Scientist: The target is the biotin carboxyl carrier protein subunit of acetyl-CoA carboxylase from Ferrovibrio. The site spans strands and loops, and the binder is a 77-residue minibinder.

Target sequence: GGSFSWPVKLGIGDSRMTLSVAVTGADRYRIGDADYRVTARGENRLRVAVGGIEQDAVYAFAGDLLHLACGTQDLSCADLTWAPPAEAEGAAERELRAPMNGRIVAVLAAAGDRVKKGQRLVVMEAMKMQHEMVARVDATVDSLPVRVGDQVATRQLLAALTPAVAAE

Starting binder: SRFYDLLKYLAEKSKDPEVKEFVAYLLNVVANVKRGGGVDSEEVFEKMKYIVLKNPEHKRTIKEIFHNFALEIYKLQ

This is the structural model for those sequences.
């Protein structure tokens, strides 16, 4: 039959990888340029054939993580395919960075402050326009290493935050 | 089939009118493929992601729908 494929995103530690996956039959998949077939299933076990070679995989789920042992490899990964792009990365929730070169015209929060989602933290001027830099989630301000009048570069850290909902 | 059962389940359980539009969208894509048309994989995937983002309580069901949708498309082509 024809092919319908989509990107699968995996997180392995700090690394991210994207794989093109298509379903090509019951228990059959094309991943990149290779064809895979699940040839046996057991409790927390799969047997997978690729290029005529079968390998056993043992796996376990721990919350959002998949722990996988296959051959001599042992890895843990997260399925990021369906996660929101910005929130899945976590960086935008924990760090406020300048989107472009500009100058700080207001500082509206300080280290130690508890801030709400949408609360303005810093106002900068760039391209002759003011840009309000806001908290992306409820959070505590860990640091705010800029002052009014500072010239800032693209991606320069403006504030570091600890999200309030990240607590246990 | 499992695909259609899951779509019916999702449409009955969700109160978000965009979920019903999404279900109708997927049914229309399948109908188009049955008539010899193609499928825009990127469009389908992006709509799935959008619906999951708006309806996280249905994430598991929508992921299963996606897998079974892919199998249905394969069978039709």

How do they meet?

Colleague: Every structure and outcome here is a computational prediction, with nothing measured experimentally. Binder helices 3 and 4 supply most contacts, lying against the target's aromatic Phe4, Trp6 and Trp82 and its strand from Val23 to Gly25. Each mutant is compared with the template, the best design so far.

Scientist: What do D5E, M48F and K63I do?

Colleague: Binder Asp5 has no steady target contact, Met48 grazes target Trp82, and Lys63 rests against it. Predicted binding is improved, making this the template. Phe48 and Ile63 both meet Trp82, perhaps burying it better, while Glu5 stays uninvolved. Binder His67 and Ile73 lose contacts, and no single mutation can be credited.

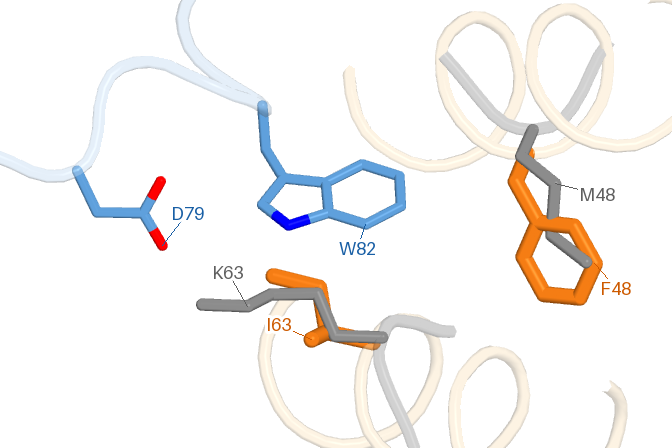
K63I and M48F beside target Asp79 and Trp82, with old side chains gray, new ones orange and target residues blue. Each close-up shows one of several predicted models, with close polar atoms joined by dashes; a bond that most other predictions lack is treated as absent in the text.

Scientist: How about S41Q, K59P and A70P?

Colleague: Ser41 touches target Phe4, Lys59 brushes target Trp82, and Ala70 sits against target Phe4 and Val23. Predicted binding is greatly reduced, and no reliable pose emerges. Proline lacks a backbone amide hydrogen, so the new prolines probably disrupt helix 4.

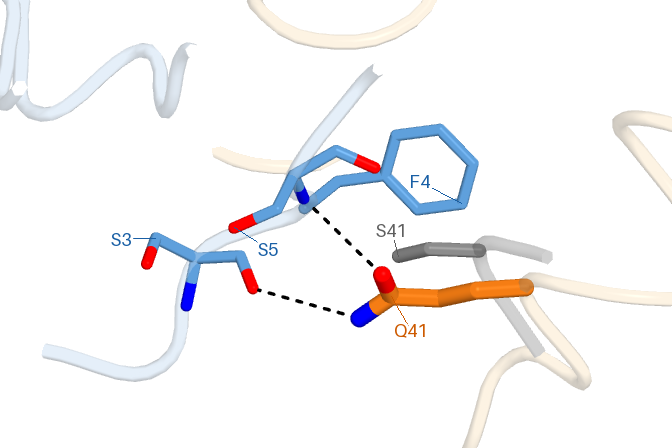
S41Q with target Ser3, Phe4 and Ser5.

Scientist: And S41L, K49T and H67F?

Colleague: Ser41 contacts target Phe4, Lys49 lies on target Trp82 near the like-charged Lys9, and His67 skims target Trp6. The mutant has sharply reduced predicted binding. Leu41 and Thr49 keep the ring contacts, and Phe67 meets target Trp6 and Tyr29. However, the binder shifts and its Val39 and Val44 leave Phe4, which may outweigh the contacts gained.

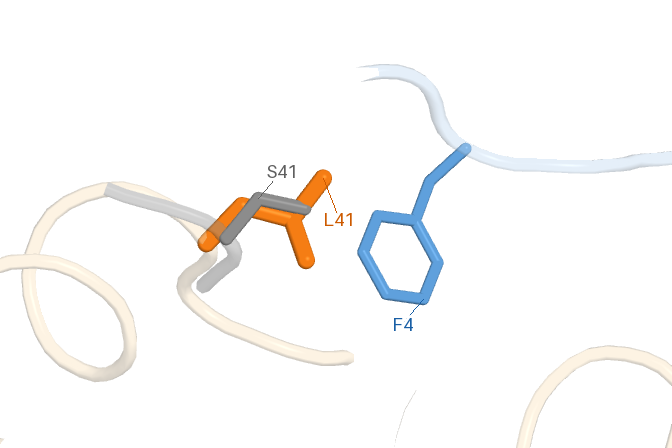
S41L beside target Phe4, with the old binder laid onto the new pose.

Scientist: What happens with V39L, F45Y and F66L?

Colleague: Val39 touches target Phe4, Phe45 covers target Trp6, Pro7, Thr81 and Trp82, and Phe66 spans target Phe4, Trp6 and Trp82. Predicted binding is improved, and these mutations carry forward. Both leucines keep the old partners, while Tyr45 hydrogen-bonds to Thr81's backbone. Binder Lys59 settles onto Trp82, Ile73 returns to Phe4, and His67 regains a hydrogen bond to target Tyr29. Together, the changes may seat the helices better.

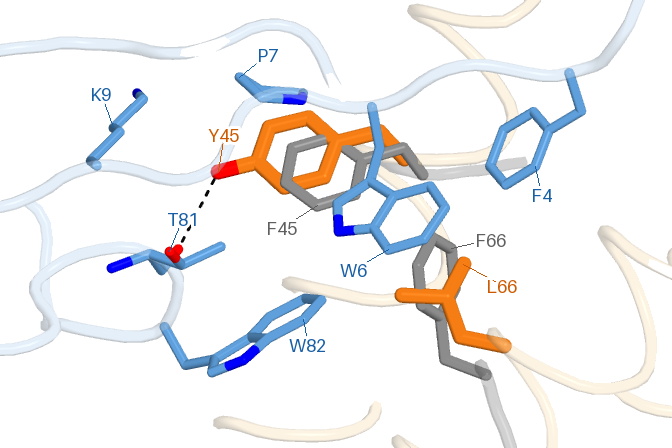
F45Y and F66L among target Phe4, Trp6, Pro7, Thr81 and Trp82.

Scientist: What about Y45I, L71M and Y74R?

Colleague: Tyr45 holds the patch around target Thr81, Leu71 touches target Val23 and Gly25, and Tyr74 lies along target Thr24 and Gly25, bonding to Thr24's backbone. Here predicted binding is reduced. In a shifted pose, Ile45 gains target Phe4 but leaves Thr81 and Trp82, Met71 loses Gly25, and Arg74 lacks the hydrogen bond. Isoleucine may be too short to replace the ring.

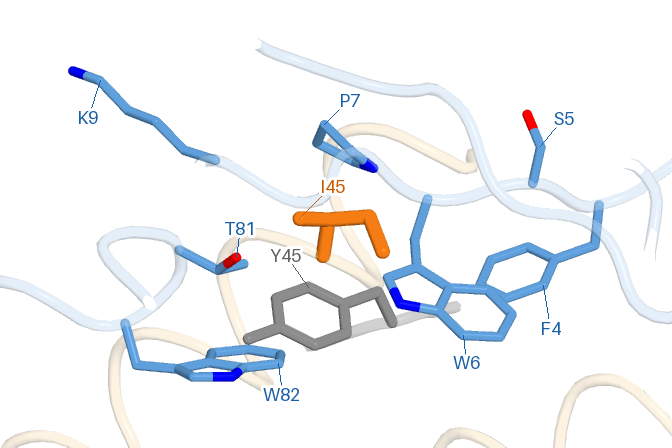
Y45I with target Phe4, Trp6, Pro7, Thr81 and Trp82.

Scientist: How do S41D, L53N and Y74F fare?

Colleague: Ser41 touches target Phe4 and bonds to target Ser5's backbone, Leu53 contacts target Pro84, and Tyr74 bonds to target Thr24. Predicted binding is essentially unchanged, so the template stays. Asp41 adds a hydrogen bond to Ser5, Asn53 trades Pro84 for a bond to target Trp82's backbone, and Phe74 keeps its packing without the bond. Gains and losses may cancel.

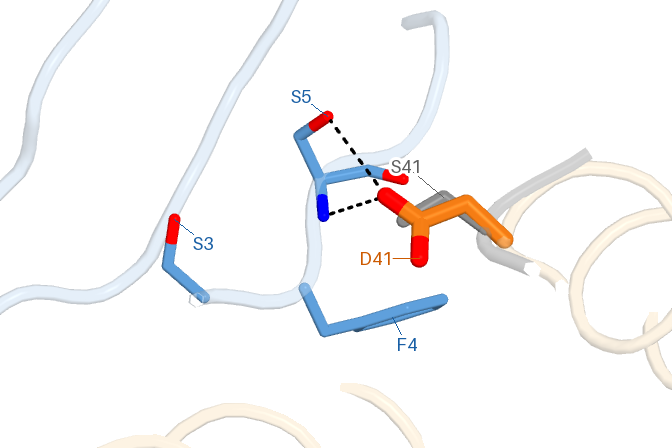
S41D beside target Ser3, Phe4 and Ser5.

Scientist: And Y45M, L66A and A70F?

Colleague: Tyr45 and Leu66 share target Trp6 and Trp82, while Leu66 and Ala70 share target Phe4. Predicted binding is greatly reduced, with no dependable pose to inspect. Plausibly, Ala66 leaves a cavity while Phe70 crowds a space suited to a methyl group.

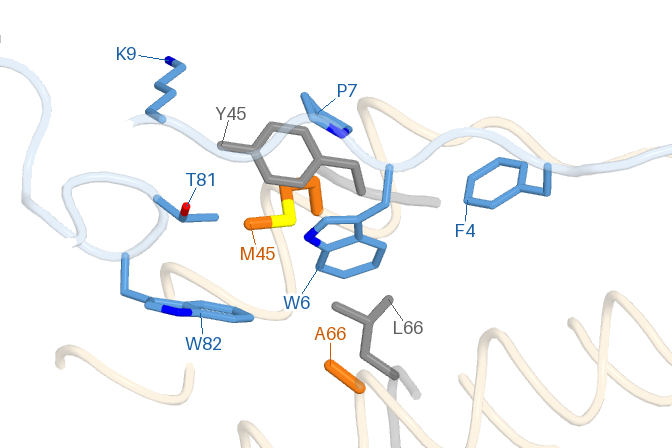
Y45M and L66A with target Phe4, Trp6, Pro7 and Trp82.

Scientist: What follows from L39H, F69Y and A70L?

Colleague: All three original residues contact target Phe4, and Ala70 also meets target Val23. The result is much reduced predicted binding. The replacements keep those partners, but the pose moves, separating binder Tyr45 from target Thr81 and Trp82 and breaking binder Ser41's hydrogen bond. Extra bulk at 70 may push the binder out of place.

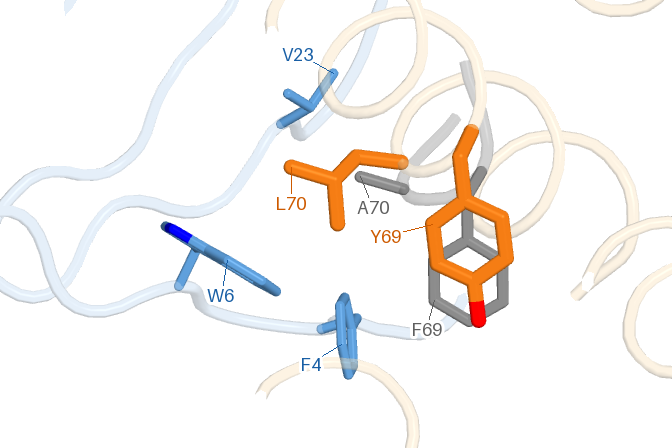
A70L and F69Y near target Phe4, Trp6 and Val23.

Scientist: How about Y45Q, L53V and K59R?

Colleague: Tyr45 and Lys59 both reach target Trp82, and Leu53 rests on target Pro84. These mutations leave predicted binding reduced. Gln45 keeps target Trp6 and Pro7 and gains Phe4 and a bond to Ser5's backbone, but leaves Trp82, which Val53 and Arg59 only graze. Poorer coverage of that tryptophan is a likely cost.

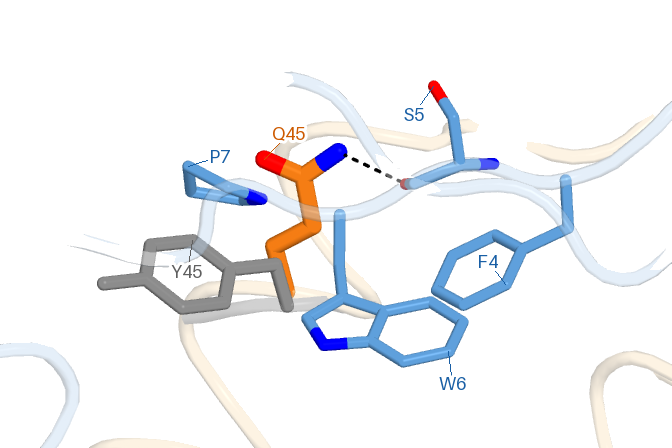
Y45Q with target Phe4, Ser5, Trp6 and Pro7, the old binder overlaid on the new pose.

Scientist: What do L39R, S41Y and Y74K do?

Colleague: Leu39 and Ser41 touch target Phe4, while Ser41 and Tyr74 bond to the target backbone. Predicted binding is strongly reduced. Arg39 leaves Phe4, Tyr41 meets target Ser3 and Phe4 without a hydrogen bond, and Lys74 merely touches target Thr24. Binder Ile73 also leaves Phe4, so lost nonpolar cover and lost backbone bonds probably both matter.

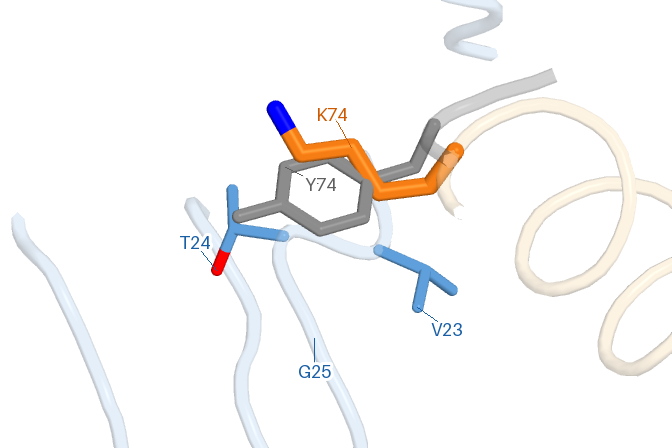
Y74K beside target Val23, Thr24 and Gly25.

Scientist: And L39I, H67D and F69E?

Colleague: Leu39 and Phe69 lie against target Phe4, and His67 hydrogen-bonds to target Tyr29. Predicted binding is reduced by a wide margin, and the binder cannot be placed with confidence. Burying carboxylates beside aromatic rings is costly, which could explain it.

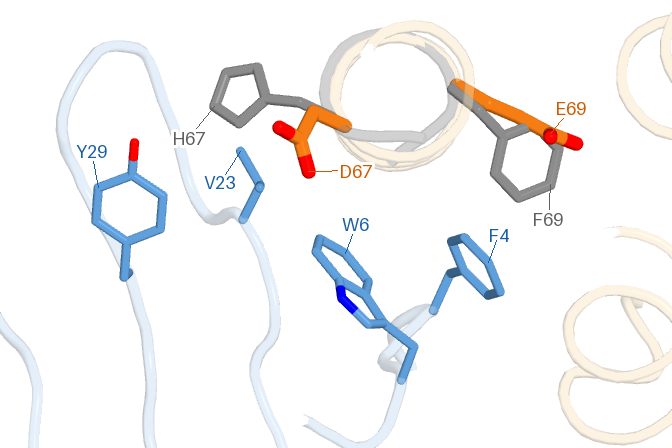
H67D and F69E with target Phe4, Trp6, Val23 and Tyr29.

Scientist: What about Y45Q, L66F and I73V?

Colleague: Tyr45 spans target Trp6, Pro7, Thr81 and Trp82, Leu66 meets target Phe4 and both tryptophans, and Ile73 touches Phe4. This mutant's predicted binding is greatly reduced. Phe66 keeps the same partners, but Gln45 retains only Trp6 and Val73 scarcely reaches Phe4. Binder Val44, Val52 and Lys59 lose contacts too, suggesting a general loosening.

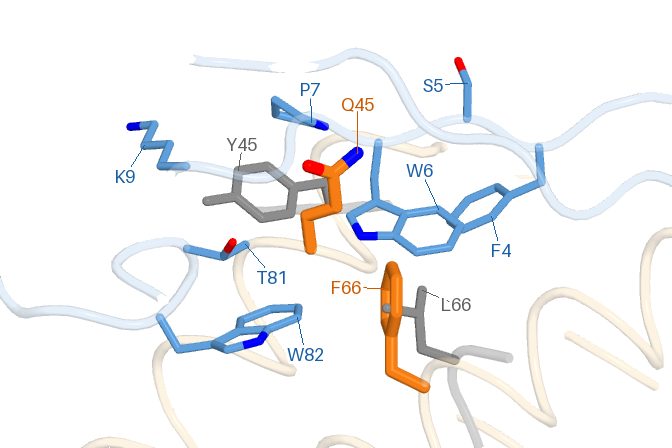
Y45Q and L66F among target Phe4, Trp6, Pro7 and Trp82.

Scientist: How do Y45V, F48V and Y74N compare?

Colleague: Tyr45 and Phe48 press on target Trp82, and Tyr74 covers target Thr24 and Gly25. Predicted binding is reduced. Val48 still touches Trp82, but Val45 trades it for target Phe4, and binder Val52 loses it. Asn74 bonds to target Val23's backbone without the former packing. The smaller side chains probably bury less surface.

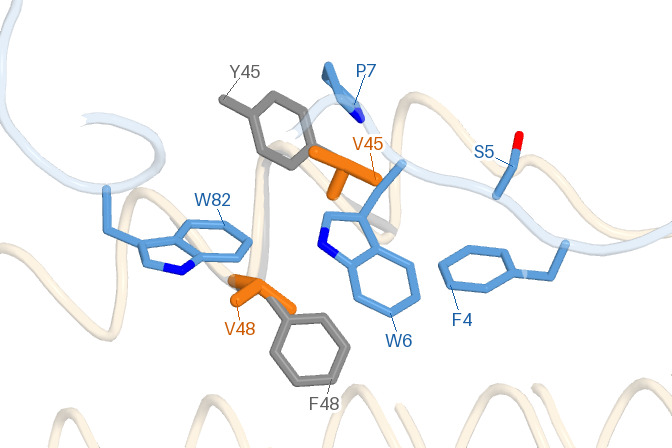
Y45V and F48V with target Phe4, Trp6, Pro7 and Trp82, the old binder overlaid on the new pose.

Scientist: And Y45D, F48M and Y74R?

Colleague: Tyr45 and Phe48 again start on target Trp82, with Tyr74 on the target strand at Thr24. Predicted binding is severely reduced, and no trustworthy pose results. A short, charged aspartate facing target Trp6 and Pro7 is a plausible cause, though it is not tested alone.

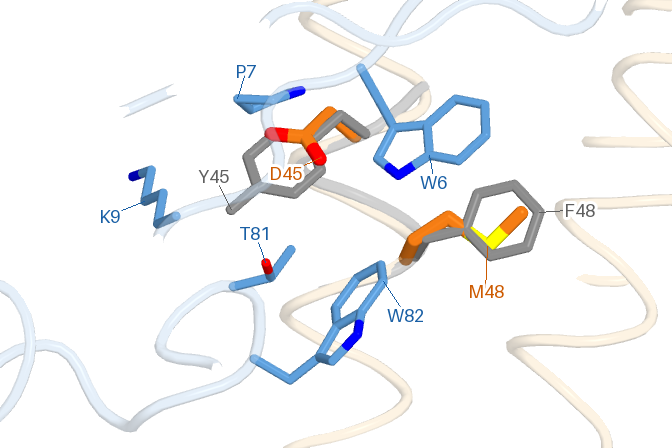
Y45D and F48M near target Trp6, Pro7 and Trp82, the mutant laid onto the earlier pose.

Scientist: What happens with Y45F, F48M and I63K?

Colleague: All three template residues touch target Trp82, and Tyr45 bonds to target Thr81's backbone. Predicted binding is improved, so this becomes the template. Phe45 covers the same patch without the bond, Met48 stays on Trp82, and Lys63 lies against it while forming a salt bridge with target Asp79. Binder Ile62 gains Trp82, and Ala70 gains target Trp6. Lysine may suit this spot by offering both a nonpolar stem and a charged tip, although its contribution is not isolated.

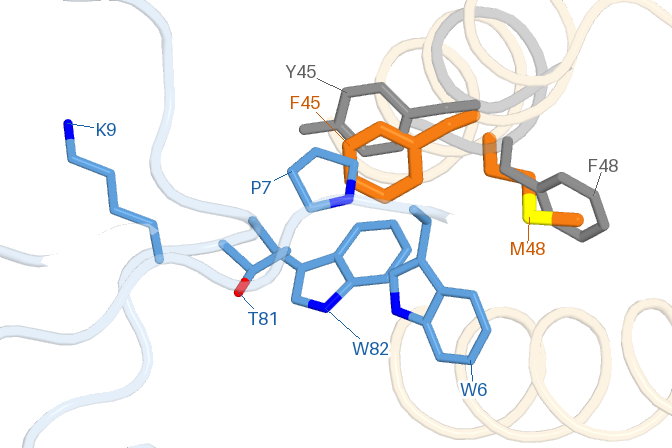
Y45F and F48M beside target Trp6, Pro7, Thr81 and Trp82.

Scientist: How about L39M, L66W and H67F?

Colleague: Leu39 touches target Phe4, Leu66 sits among target Phe4, Trp6 and Trp82, and His67 bonds to target Tyr29. Predicted binding comes out reduced. Met39 and Trp66 keep those partners, while Phe67 meets Trp6 and Tyr29 without a hydrogen bond. Binder Ser41 loses its bonds to the target backbone and Val44 leaves Phe4, perhaps because the bulky Trp66 wedges the surfaces apart.

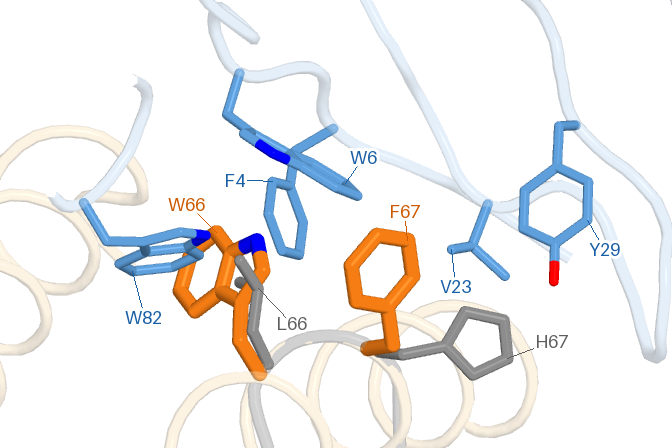
L66W and H67F with target Phe4, Trp6, Tyr29 and Trp82, the old binder overlaid on the new pose.

Scientist: Which design is best overall?

Colleague: It is the template produced by Y45F, F48M and I63K: SRFYELLKYLAEKSKDPEVKEFVAYLLNVVANVKRGGGLDSEEVFEKMKYIVLKNPEHKRTIKEILHNFALEIYKLQ

Those mutations restore starting residues, leaving only D5E, V39L and F66L. Together they give greatly improved predicted binding over the start, with a confidently modelled interface. The leucines are the likelier contributors, since binder Glu5 lies outside that interface.

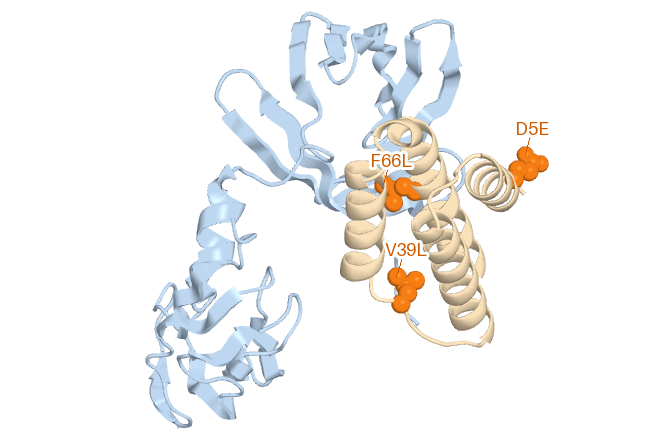
The final complex, with the target pale blue, the binder pale orange and side chains that differ from the start as orange spheres.

Scientist: So what does this target want from a binder?

Colleague: The predictions favor close nonpolar cover of target Phe4, Trp6 and Trp82. On the binder, that means an aromatic ring at 45, leucine at 66 and a small alanine at 70, with Leu39, Val44, Phe69 and Ile73 around Phe4, and Met48, Val52 and Ile62 against Trp82.

Polar contacts complete the favored design. Binder Ser41 bonds to the target backbone at Ser3 and Ser5, His67 bonds to target Tyr29, and Lys59 and Lys63 pair with target Asp64 and Asp79. A ring at binder position 74 covers target Thr24 and Gly25, though its hydroxyl may be dispensable.

Because the mutations come in groups, these preferences are inferences. The predictions favor avoiding prolines in helix 4, extra bulk at 41, 66 or 70, loss of the ring at 45, and charged residues at 39, 45, 67 or 69, where the binder meets the target's aromatic side chains.